# Nanobody design against a bacterial peptide-methionine (R)-S-oxide reductase

This site on bacterial peptide-methionine (R)-S-oxide reductase poses a mixed chemical problem. It consists largely of loops, with prolines, alanines and aromatic rings lying among charged side chains. A binder has to cover the nonpolar patches while finding partners for the polar groups it buries.

Target sequence: MFNRKPIGTTASADATGVYCCSSCSAALFEAHTKFDSGTGYPSFWAAMPERVEERLLTTYGQERTQVRCASCGAHLGHRFADERTPSAVRYCIRDDAIHARKPA

Starting nanobody: QVQLVESGGGLVQAGGSLRLSCAASGFTSSIVVMYWYRQAPGKEREWVAAITTSDGITRYADSVKGRFTISRDNAKNTVYLQMNSLKPEDTAVYYCNVLARLRSGGPKHYWGQGTQVTVSA

This is the structural model for those sequences.
């Protein structure tokens, strides 16, 4: 059973820095938006402004929202509805598509 | 039409204080997070602070923790940034940003025009 705390309190209060595209190093997600979704994927409830593109895809008869790096087009993962989060969405991102960068 | 209007910027000596305000208007969708970002000359825009609208949870960048306080007016879509113990390194254009939930297409960020904060040594 998931923790009932708001996402803002279940995300690390000391989370700093950003997660960057593994392909081009563009900053994509702020660390304070990362949370444990229970899916096994790095998960974020918001992307940094203008840093991701979304494409609606139909795969095997189902619609999914692909998330791509806005700078280089690299596939990052997908966006899903998730009412637990402040934004009502969850970005499920491939672990190998991003890397953490510490604040300067 | 959606609009974000920042105010309260200016010139202040190191150690001083300023309070920024941002009034959000024209939103027909729910604003779910309100933010402050800043951009110093020659640097990328960086996140400073966030507050959720439903439960008031705040988050801060490490560089401003203990010195800056984000808050909002319960009756209005207005967000504030109280900046204390200002340092020359805090010199930047400060931007209000809101994340609004859309009926479709996922959440969207909206920007204000920015307000200049200059901290002299």
């Amino acid at each position: 059973m998931f923790n009932r705390k708001p996402i803002g309190t279940t995300a690390s209060a000391d989370a700093t820095g950003v997660y960057c595209c593994s392909s081009c190093s563009a900053a994509l997600f702020e660390a304070h938006t990362k949370f444990d979704s229970g899916t096994g994927y790095p998960s974020f409830w918001a992307a940094m402004p203008e840093r991701v593109e979304e494409r609606l895809l139909t795969t095997y008869g189902q619609e999914r929202t692909q998330v791509r790096c806005a700078s280089c087009g690299a596939h990052l993962g997908h966006r899903f509805a998730d009412e637990r989060t402040p934004s009502a969405v969850r970005y499920c991102i491939r672990d190998d598509a991003i890397h953490a960068r510490k604040p300067a | 039409q959606v609009q974000l209007v920042e105010s309260g910027g200016g010139l202040v000596q190191a150690g001083g204080s300023l309070r920024l305000s941002c009034a959000a208007s024209g939103f027909t969708s729910s604003i779910v997070v309100m933010y402050w970002y800043r951009q110093a000359p020659g640097k990328e825009r960086e996140w400073v602070a966030a507050i959720t609208t439903s439960d008031g949870i705040t988050r801060y960048a490490d560089s401003v923790k203990g010195r800056f306080t984000i808050s909002r007016d319960n009756a209005k879509n207005t967000v504030y940034l109280q900046m204390n113990s200002l340092k020359p390194e805090d010199t930047a254009v400060y931007y209000c940003n809101v994340l609004a939930r859309l009926r479709s297409g996922g959440p969207k960020h909206y920007w204000g025009q920015g307000t200049q904060v200059t901290v002299s040594a």

All structures here are predicted, and every change in binding is computed from them rather than measured. Numbering is sequential along each chain and follows no antibody scheme. Each step mutates the nanobody and is compared with the parent sequence, the best design up to that point.

## Step 1: G106L

Binder G106, in CDR3, only grazes target R79. With leucine there, computed binding goes down. The new side chain does rest against R79, so the contact may be worth less than the backbone freedom of glycine.

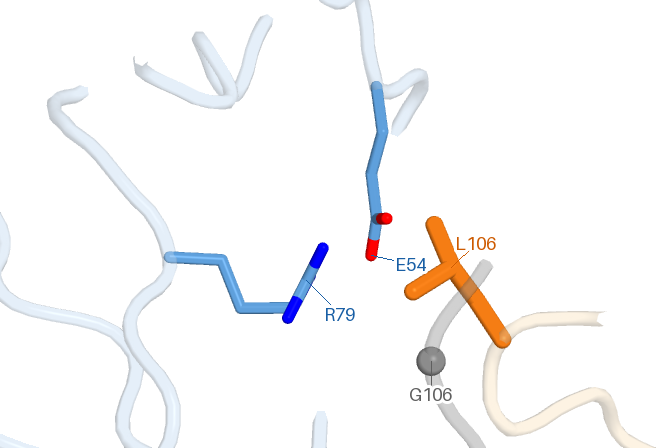
G106L beside target E54 and R79, with the old side chain gray, the new one orange and target residues blue. Throughout, dashed lines are the polar contacts of just the one model drawn; the discussion ignores those that don't recur across predictions.

## Step 2: P107I

Binder P107, also in CDR3, lies against target S87 and V89. The calculation strongly disfavors isoleucine, and the nanobody can no longer be placed reliably. A β-branched side chain may fit poorly where the compact proline ring sat.

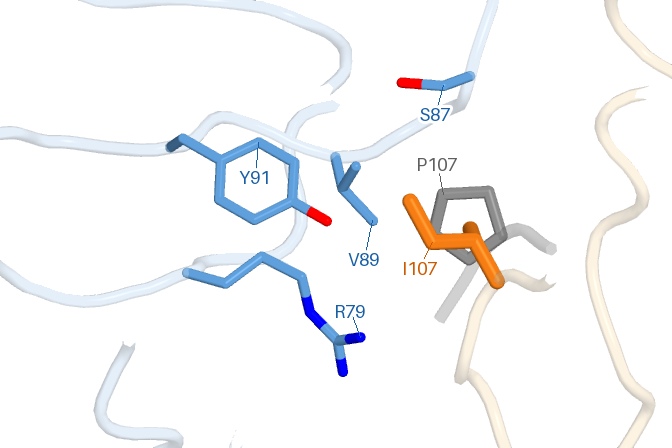
P107I among target R79, S87, V89 and Y91.

## Step 3: P107F

Phenylalanine replaces the same proline over target S87 and V89. Computed binding falls. The ring keeps both contacts and reaches target R79, suggesting that extra nonpolar surface alone is not enough here.

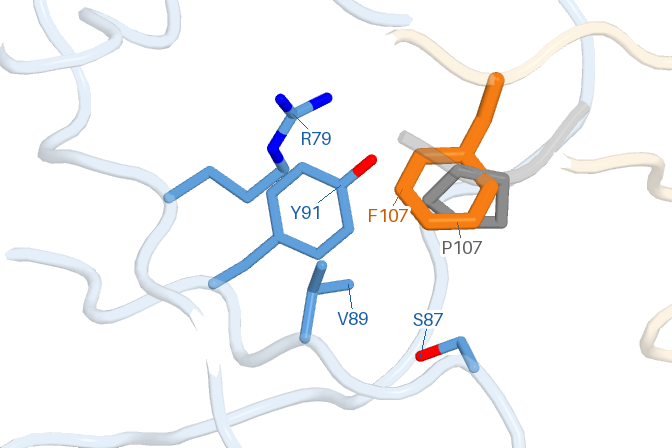
P107F with target R79, S87, V89 and Y91.

## Step 4: V32M+R59N+P107R

Binder V32 in CDR1 touches target P86, R59 in CDR2 touches target A13, and P107 covers target S87 and V89. Computed binding drops sharply. No dependable complex emerges, and the loss cannot be assigned to one mutation.

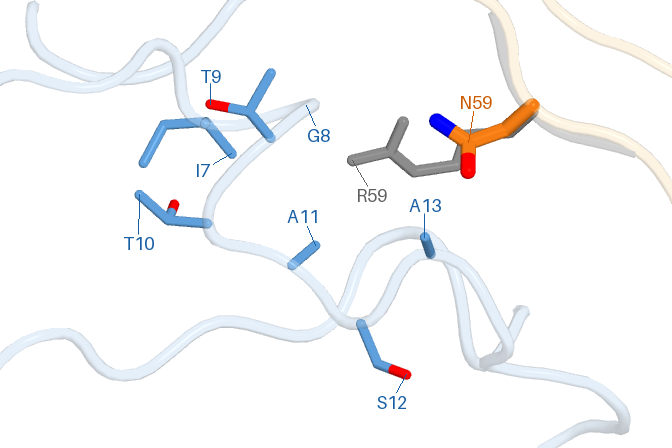
R59N, overlaid on the parent's pose, along target I7 through A13.

## Step 5: G106R

Arginine replaces the CDR3 glycine that skims target R79. Computed binding is essentially unchanged, and the parent sequence stays. The arginine only brushes target E54 and R79, apparently gaining little from the nearby carboxylate, while contacts elsewhere are both made and lost.

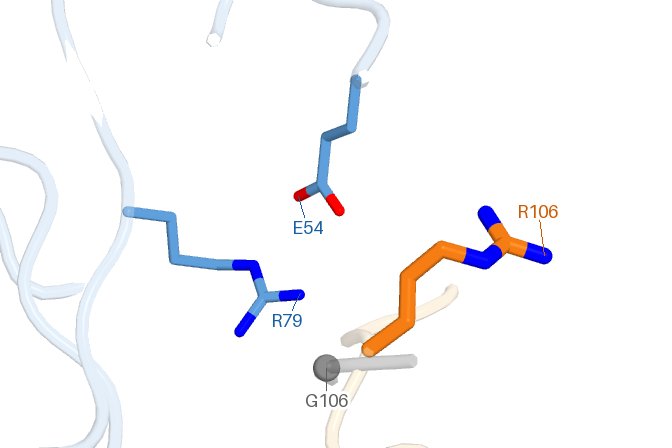
G106R near target E54 and R79.

## Step 6: V33N

Binder V33, in CDR1, sits against target W45. The calculation is indifferent to asparagine, which is not kept. The W45 contact survives, and binder R59 gains a hydrogen bond to target H32. That may offset the framework's losses, as Y37 leaves target E30 and W47 leaves target H32.

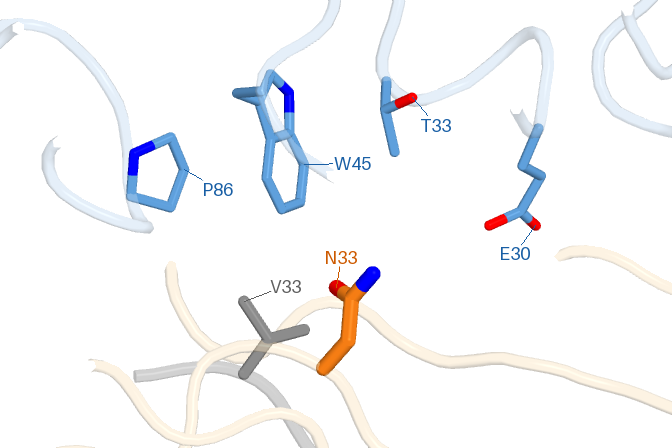
V33N with target E30, T33, W45 and P86.

## Step 7: T52R

In CDR2, binder T52 rests on target P86. Arginine is disfavored by the calculation. It lies against target W45 instead, and the nanobody shifts, losing packing against target E30, G8 and T16. The longer side chain may not fit the original arrangement.

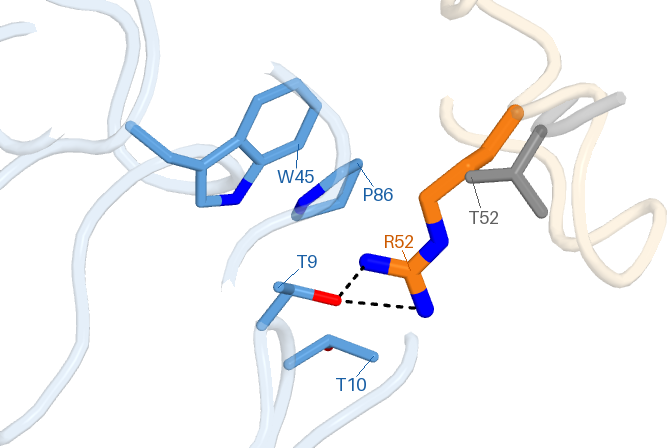
T52R among target T9, T10, W45 and P86.

## Step 8: D55R+I57R+P107Y

In CDR2, D55 grazes target P6 and I57 contacts target G8 and T9, while P107 in CDR3 meets target S87 and V89. Computed binding goes far down. The predicted complex is too uncertain to separate the effect of added positive charge from that of the tyrosine.

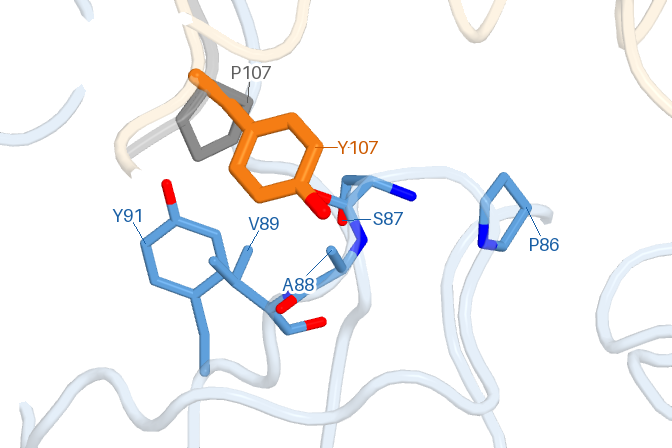
P107Y, overlaid on the parent's pose, near target P86 through V89 and Y91.

## Step 9: R101H+G106Y+H109W

All three mutations lie in CDR3. R101 touches target A88, G106 skims target R79, and H109 rests on target P49 while hydrogen bonding to the backbone of target A47. The calculation heavily disfavors the combination and finds no clear placement. Crowding by the new rings is one possible cause.

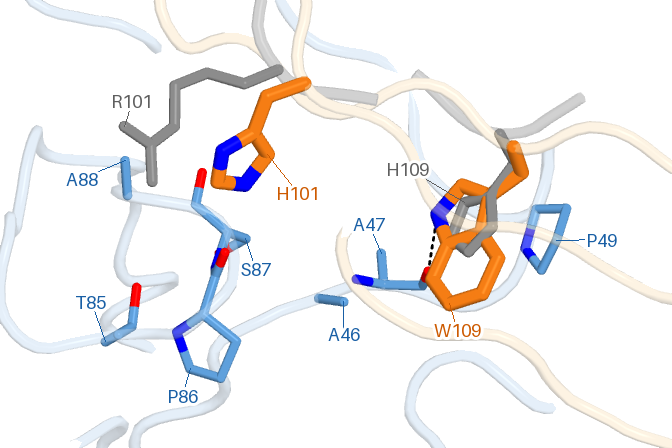
H109W and R101H with target A46, A47, P49 and T85 through A88.

## Step 10: V32I+T53S+D55R

Binder V32 contacts target P86; in CDR2, T53 has no lasting partner and D55 just reaches target P6. Computed binding declines. I32 adds target S87 to its contacts, but S53 and R55 hold nothing steadily. Losses elsewhere may explain the result: packing against target E30 and G8 disappears, as does binder K65's hydrogen bond to the backbone of target A13.

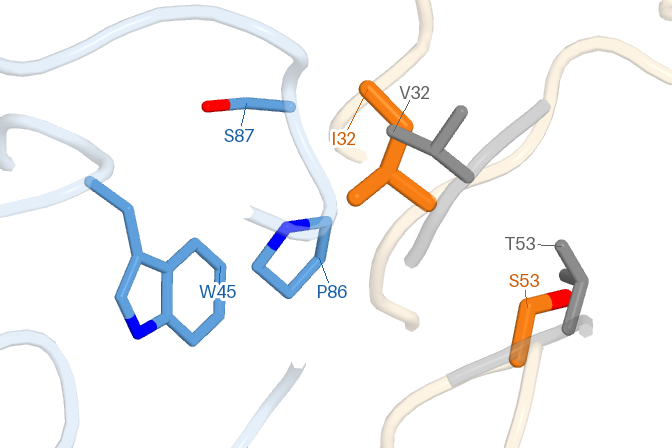
V32I and T53S with target W45, P86 and S87.

## Step 11: L99A+R101G+G105S

Within CDR3, L99 lightly touches target A46 and S87, R101 lies on target A88, and G105 brushes target E54 and R79. Computed binding falls steeply, leaving no trustworthy structure. Trimming two large side chains may deprive the loop of support, though the serine could also contribute.

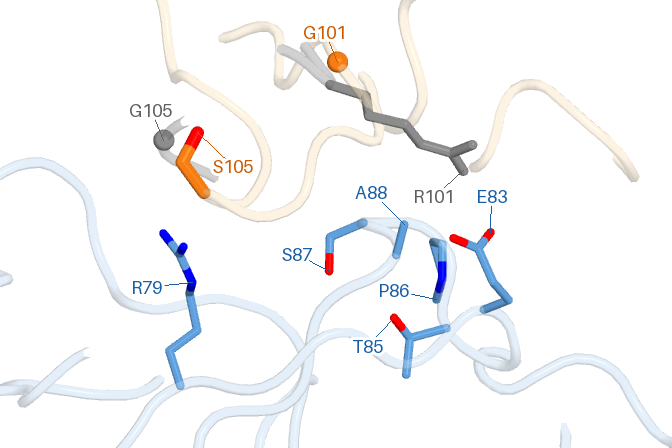
R101G and G105S, overlaid on the parent's pose, near target R79, E83 and T85 through A88.

## Step 12: H109V

Binder H109 hydrogen bonds to the backbone of target A47 and leans on target P49. Valine is strongly disfavored by the calculation, and the binding geometry becomes uncertain. Its side chain is shorter and cannot hydrogen bond, which suggests that the histidine is an anchor.

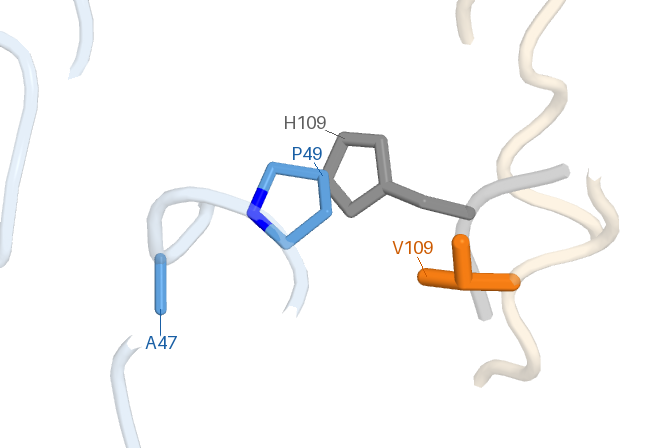
H109V beside target A47 and P49.

## Step 13: V33D+P107Y+H109Y

Binder V33 touches target W45, P107 touches target S87 and V89, and H109 engages target A47 and P49. Computed binding goes down by a wide margin, with no reliable complex to inspect. A carboxylate beside tryptophan and the loss of the histidine are both plausible costs, but neither is isolated.

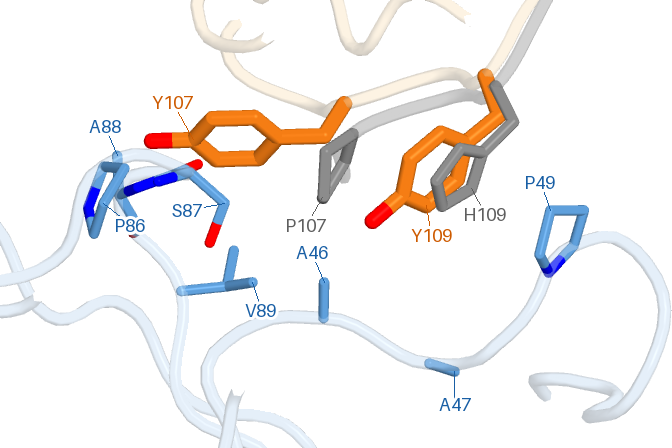
P107Y and H109Y, overlaid on the parent's pose, with target A46, A47, P49 and P86 through V89.

## Step 14: V33L+R59Y+G106Y

Binder V33 meets target W45, R59 meets target A13, and G106 hardly reaches target R79. The calculation disfavors this set. The nanobody's position is unresolved, so contacts offer no explanation.

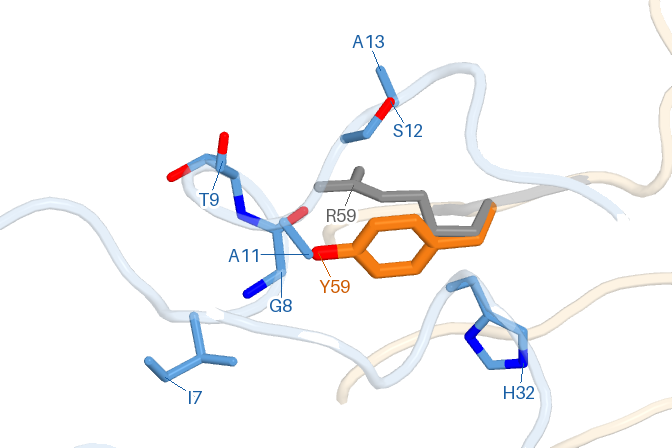
R59Y, overlaid on the parent's pose, near target I7 through T9, A11 through A13 and H32.

## Step 15: V32I+G56D+P107Y

Binder V32 rests on target P86, G56 in CDR2 has no steady partner, and P107 covers target S87 and V89. Computed binding goes up, and all three mutations enter the parent sequence.

The nanobody shifts. Y107 lies against target A46, S87, V89 and Y91, and hydrogen bonds to target Y91 and the A47 backbone. I32 spans target W45 and P86, while D56 makes no lasting contact. Binder Y35 picks up contacts with target E30 and H32, and V33 reaches target H32. In exchange, binder Y37, W47 and T52 lose their packing against target E30, H32 and P86, respectively.

The tyrosine hydroxyl plausibly supplies what phenylalanine lacked. However, P107Y and V32I each appear in disfavored combinations too, so the gain belongs to the set.

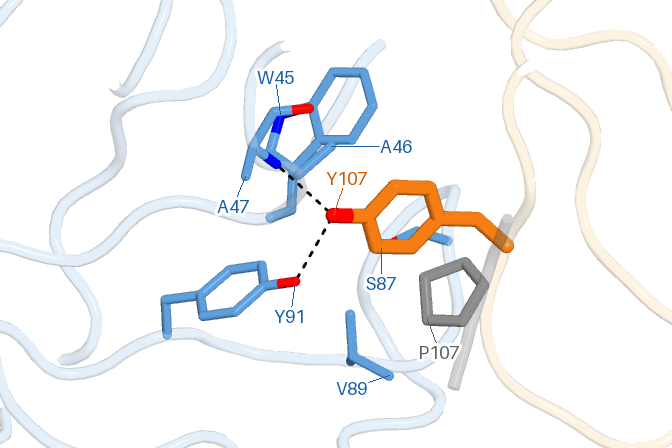
P107Y among target W45, A46, A47, S87, V89 and Y91.

## Step 16: D55M

In the new parent sequence, binder D55 only skims target T9 and T10. Methionine sends computed binding far down, and the complex loses definition. Such faint contacts do not explain the drop; aspartate may instead help shape the CDR2 turn.

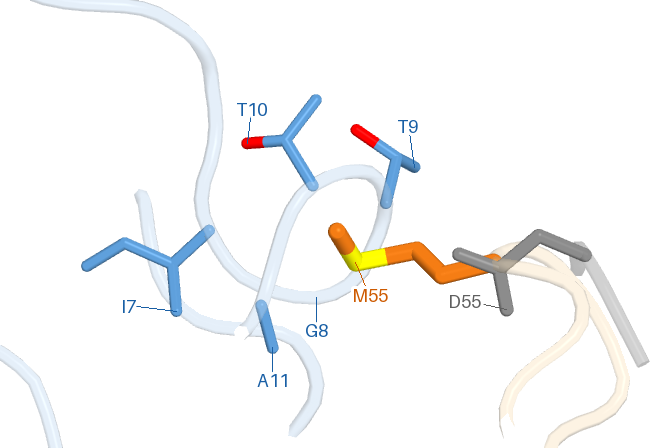
D55M, overlaid on the parent's pose, along target I7 through A11.

## Step 17: S54G+R101Q+G106L

Binder S54, in CDR2, grazes target T9. R101 now forms a salt bridge with target E83, and G106 shares a backbone-to-backbone hydrogen bond with target S87. The calculation strongly disfavors the trio and yields no settled placement. Glutamine cannot keep the charge pair and leucine may strain the loop, but their separate costs are unknown.

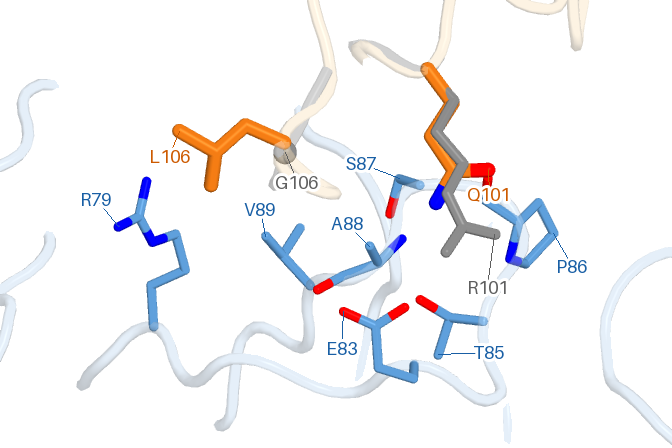
R101Q and G106L, overlaid on the parent's pose, near target R79, E83 and T85 through V89.

## Step 18: I32L+Y35R+Y107W

Binder I32 covers target W45 and P86, and Y35 in CDR1 hydrogen bonds to target E30 and H32. Y107 bonds to target A47 and Y91 amid close packing. Computed binding drops greatly, and no credible arrangement remains. Tryptophan's greater bulk and missing hydroxyl may matter, as may either CDR1 mutation.

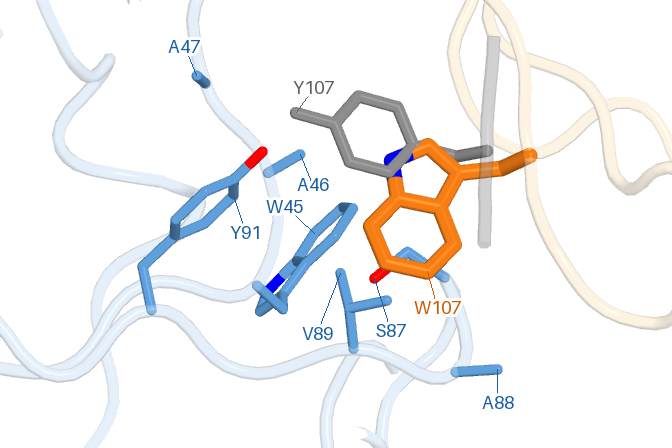
Y107W, overlaid on the parent's pose, with target W45 through A47, S87 through V89 and Y91.

## Step 19: I57N

Binder I57, in CDR2, has no persistent target contact in this parent sequence. Asparagine is favored by the calculation and is kept. N57 rests against target H32 and hydrogen bonds to it. Binder T52 also bonds to that histidine, and R59 lies against it while forming a salt bridge with target E30.

Binder V33 gives up its contact with target H32, and Y35 loses its hydrogen bond there and its packing against target E30. The small amide seems to turn an idle nonpolar position into part of a polar network.

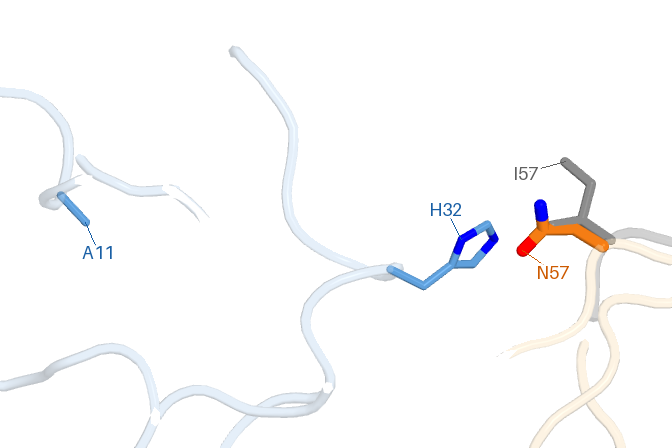
I57N beside target A11 and H32.

## The resulting design: V32I+G56D+I57N+P107Y

The best design combines the mutations of steps 15 and 19. Its computed binding is far above that of the starting nanobody, and its interface is predicted with confidence.

Final sequence: QVQLVESGGGLVQAGGSLRLSCAASGFTSSIIVMYWYRQAPGKEREWVAAITTSDDNTRYADSVKGRFTISRDNAKNTVYLQMNSLKPEDTAVYYCNVLARLRSGGYKHYWGQGTQVTVSA

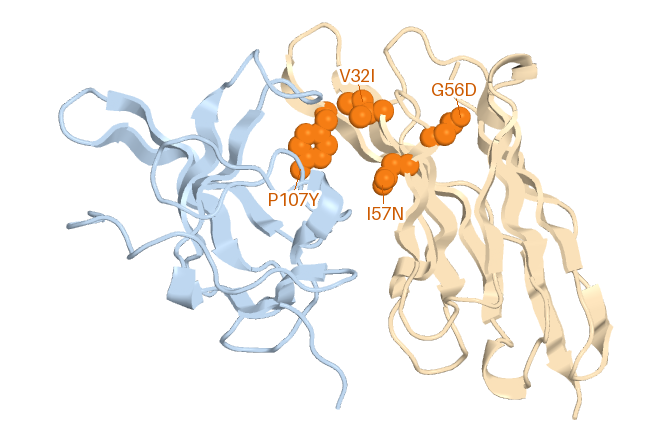
The whole final complex, with the target pale blue, the binder pale orange and side chains that differ from the start as orange spheres.

## What this target wants from a binder

The predictions favor CDR3 rings that both pack and hydrogen bond. Binder Y107 fits among target A46, S87, V89 and Y91, binder H109 covers target P49, and both bond to the backbone of target A47. Beside them, glycine at 106 pairs with the backbone of target S87, and arginine at 101 meets target E83.

Around target H32 and E30, the favored partners are polar: binder Y35, T52, N57 and R59. Nonpolar coverage comes from binder I32 on target W45 and P86, framework W47 on target G17, V18 and M48, and framework Y37 and W111 on target P49. Framework E44 adds a salt bridge with target R51.

The calculation disfavors several single mutations: isoleucine or phenylalanine at binder position 107, valine at 109, leucine at 106, arginine at 52 and methionine at 55. Added hydrophobic bulk alone brings no predicted gain in these steps, and even tyrosine at 107 is favored in only one of the three combinations that introduce it.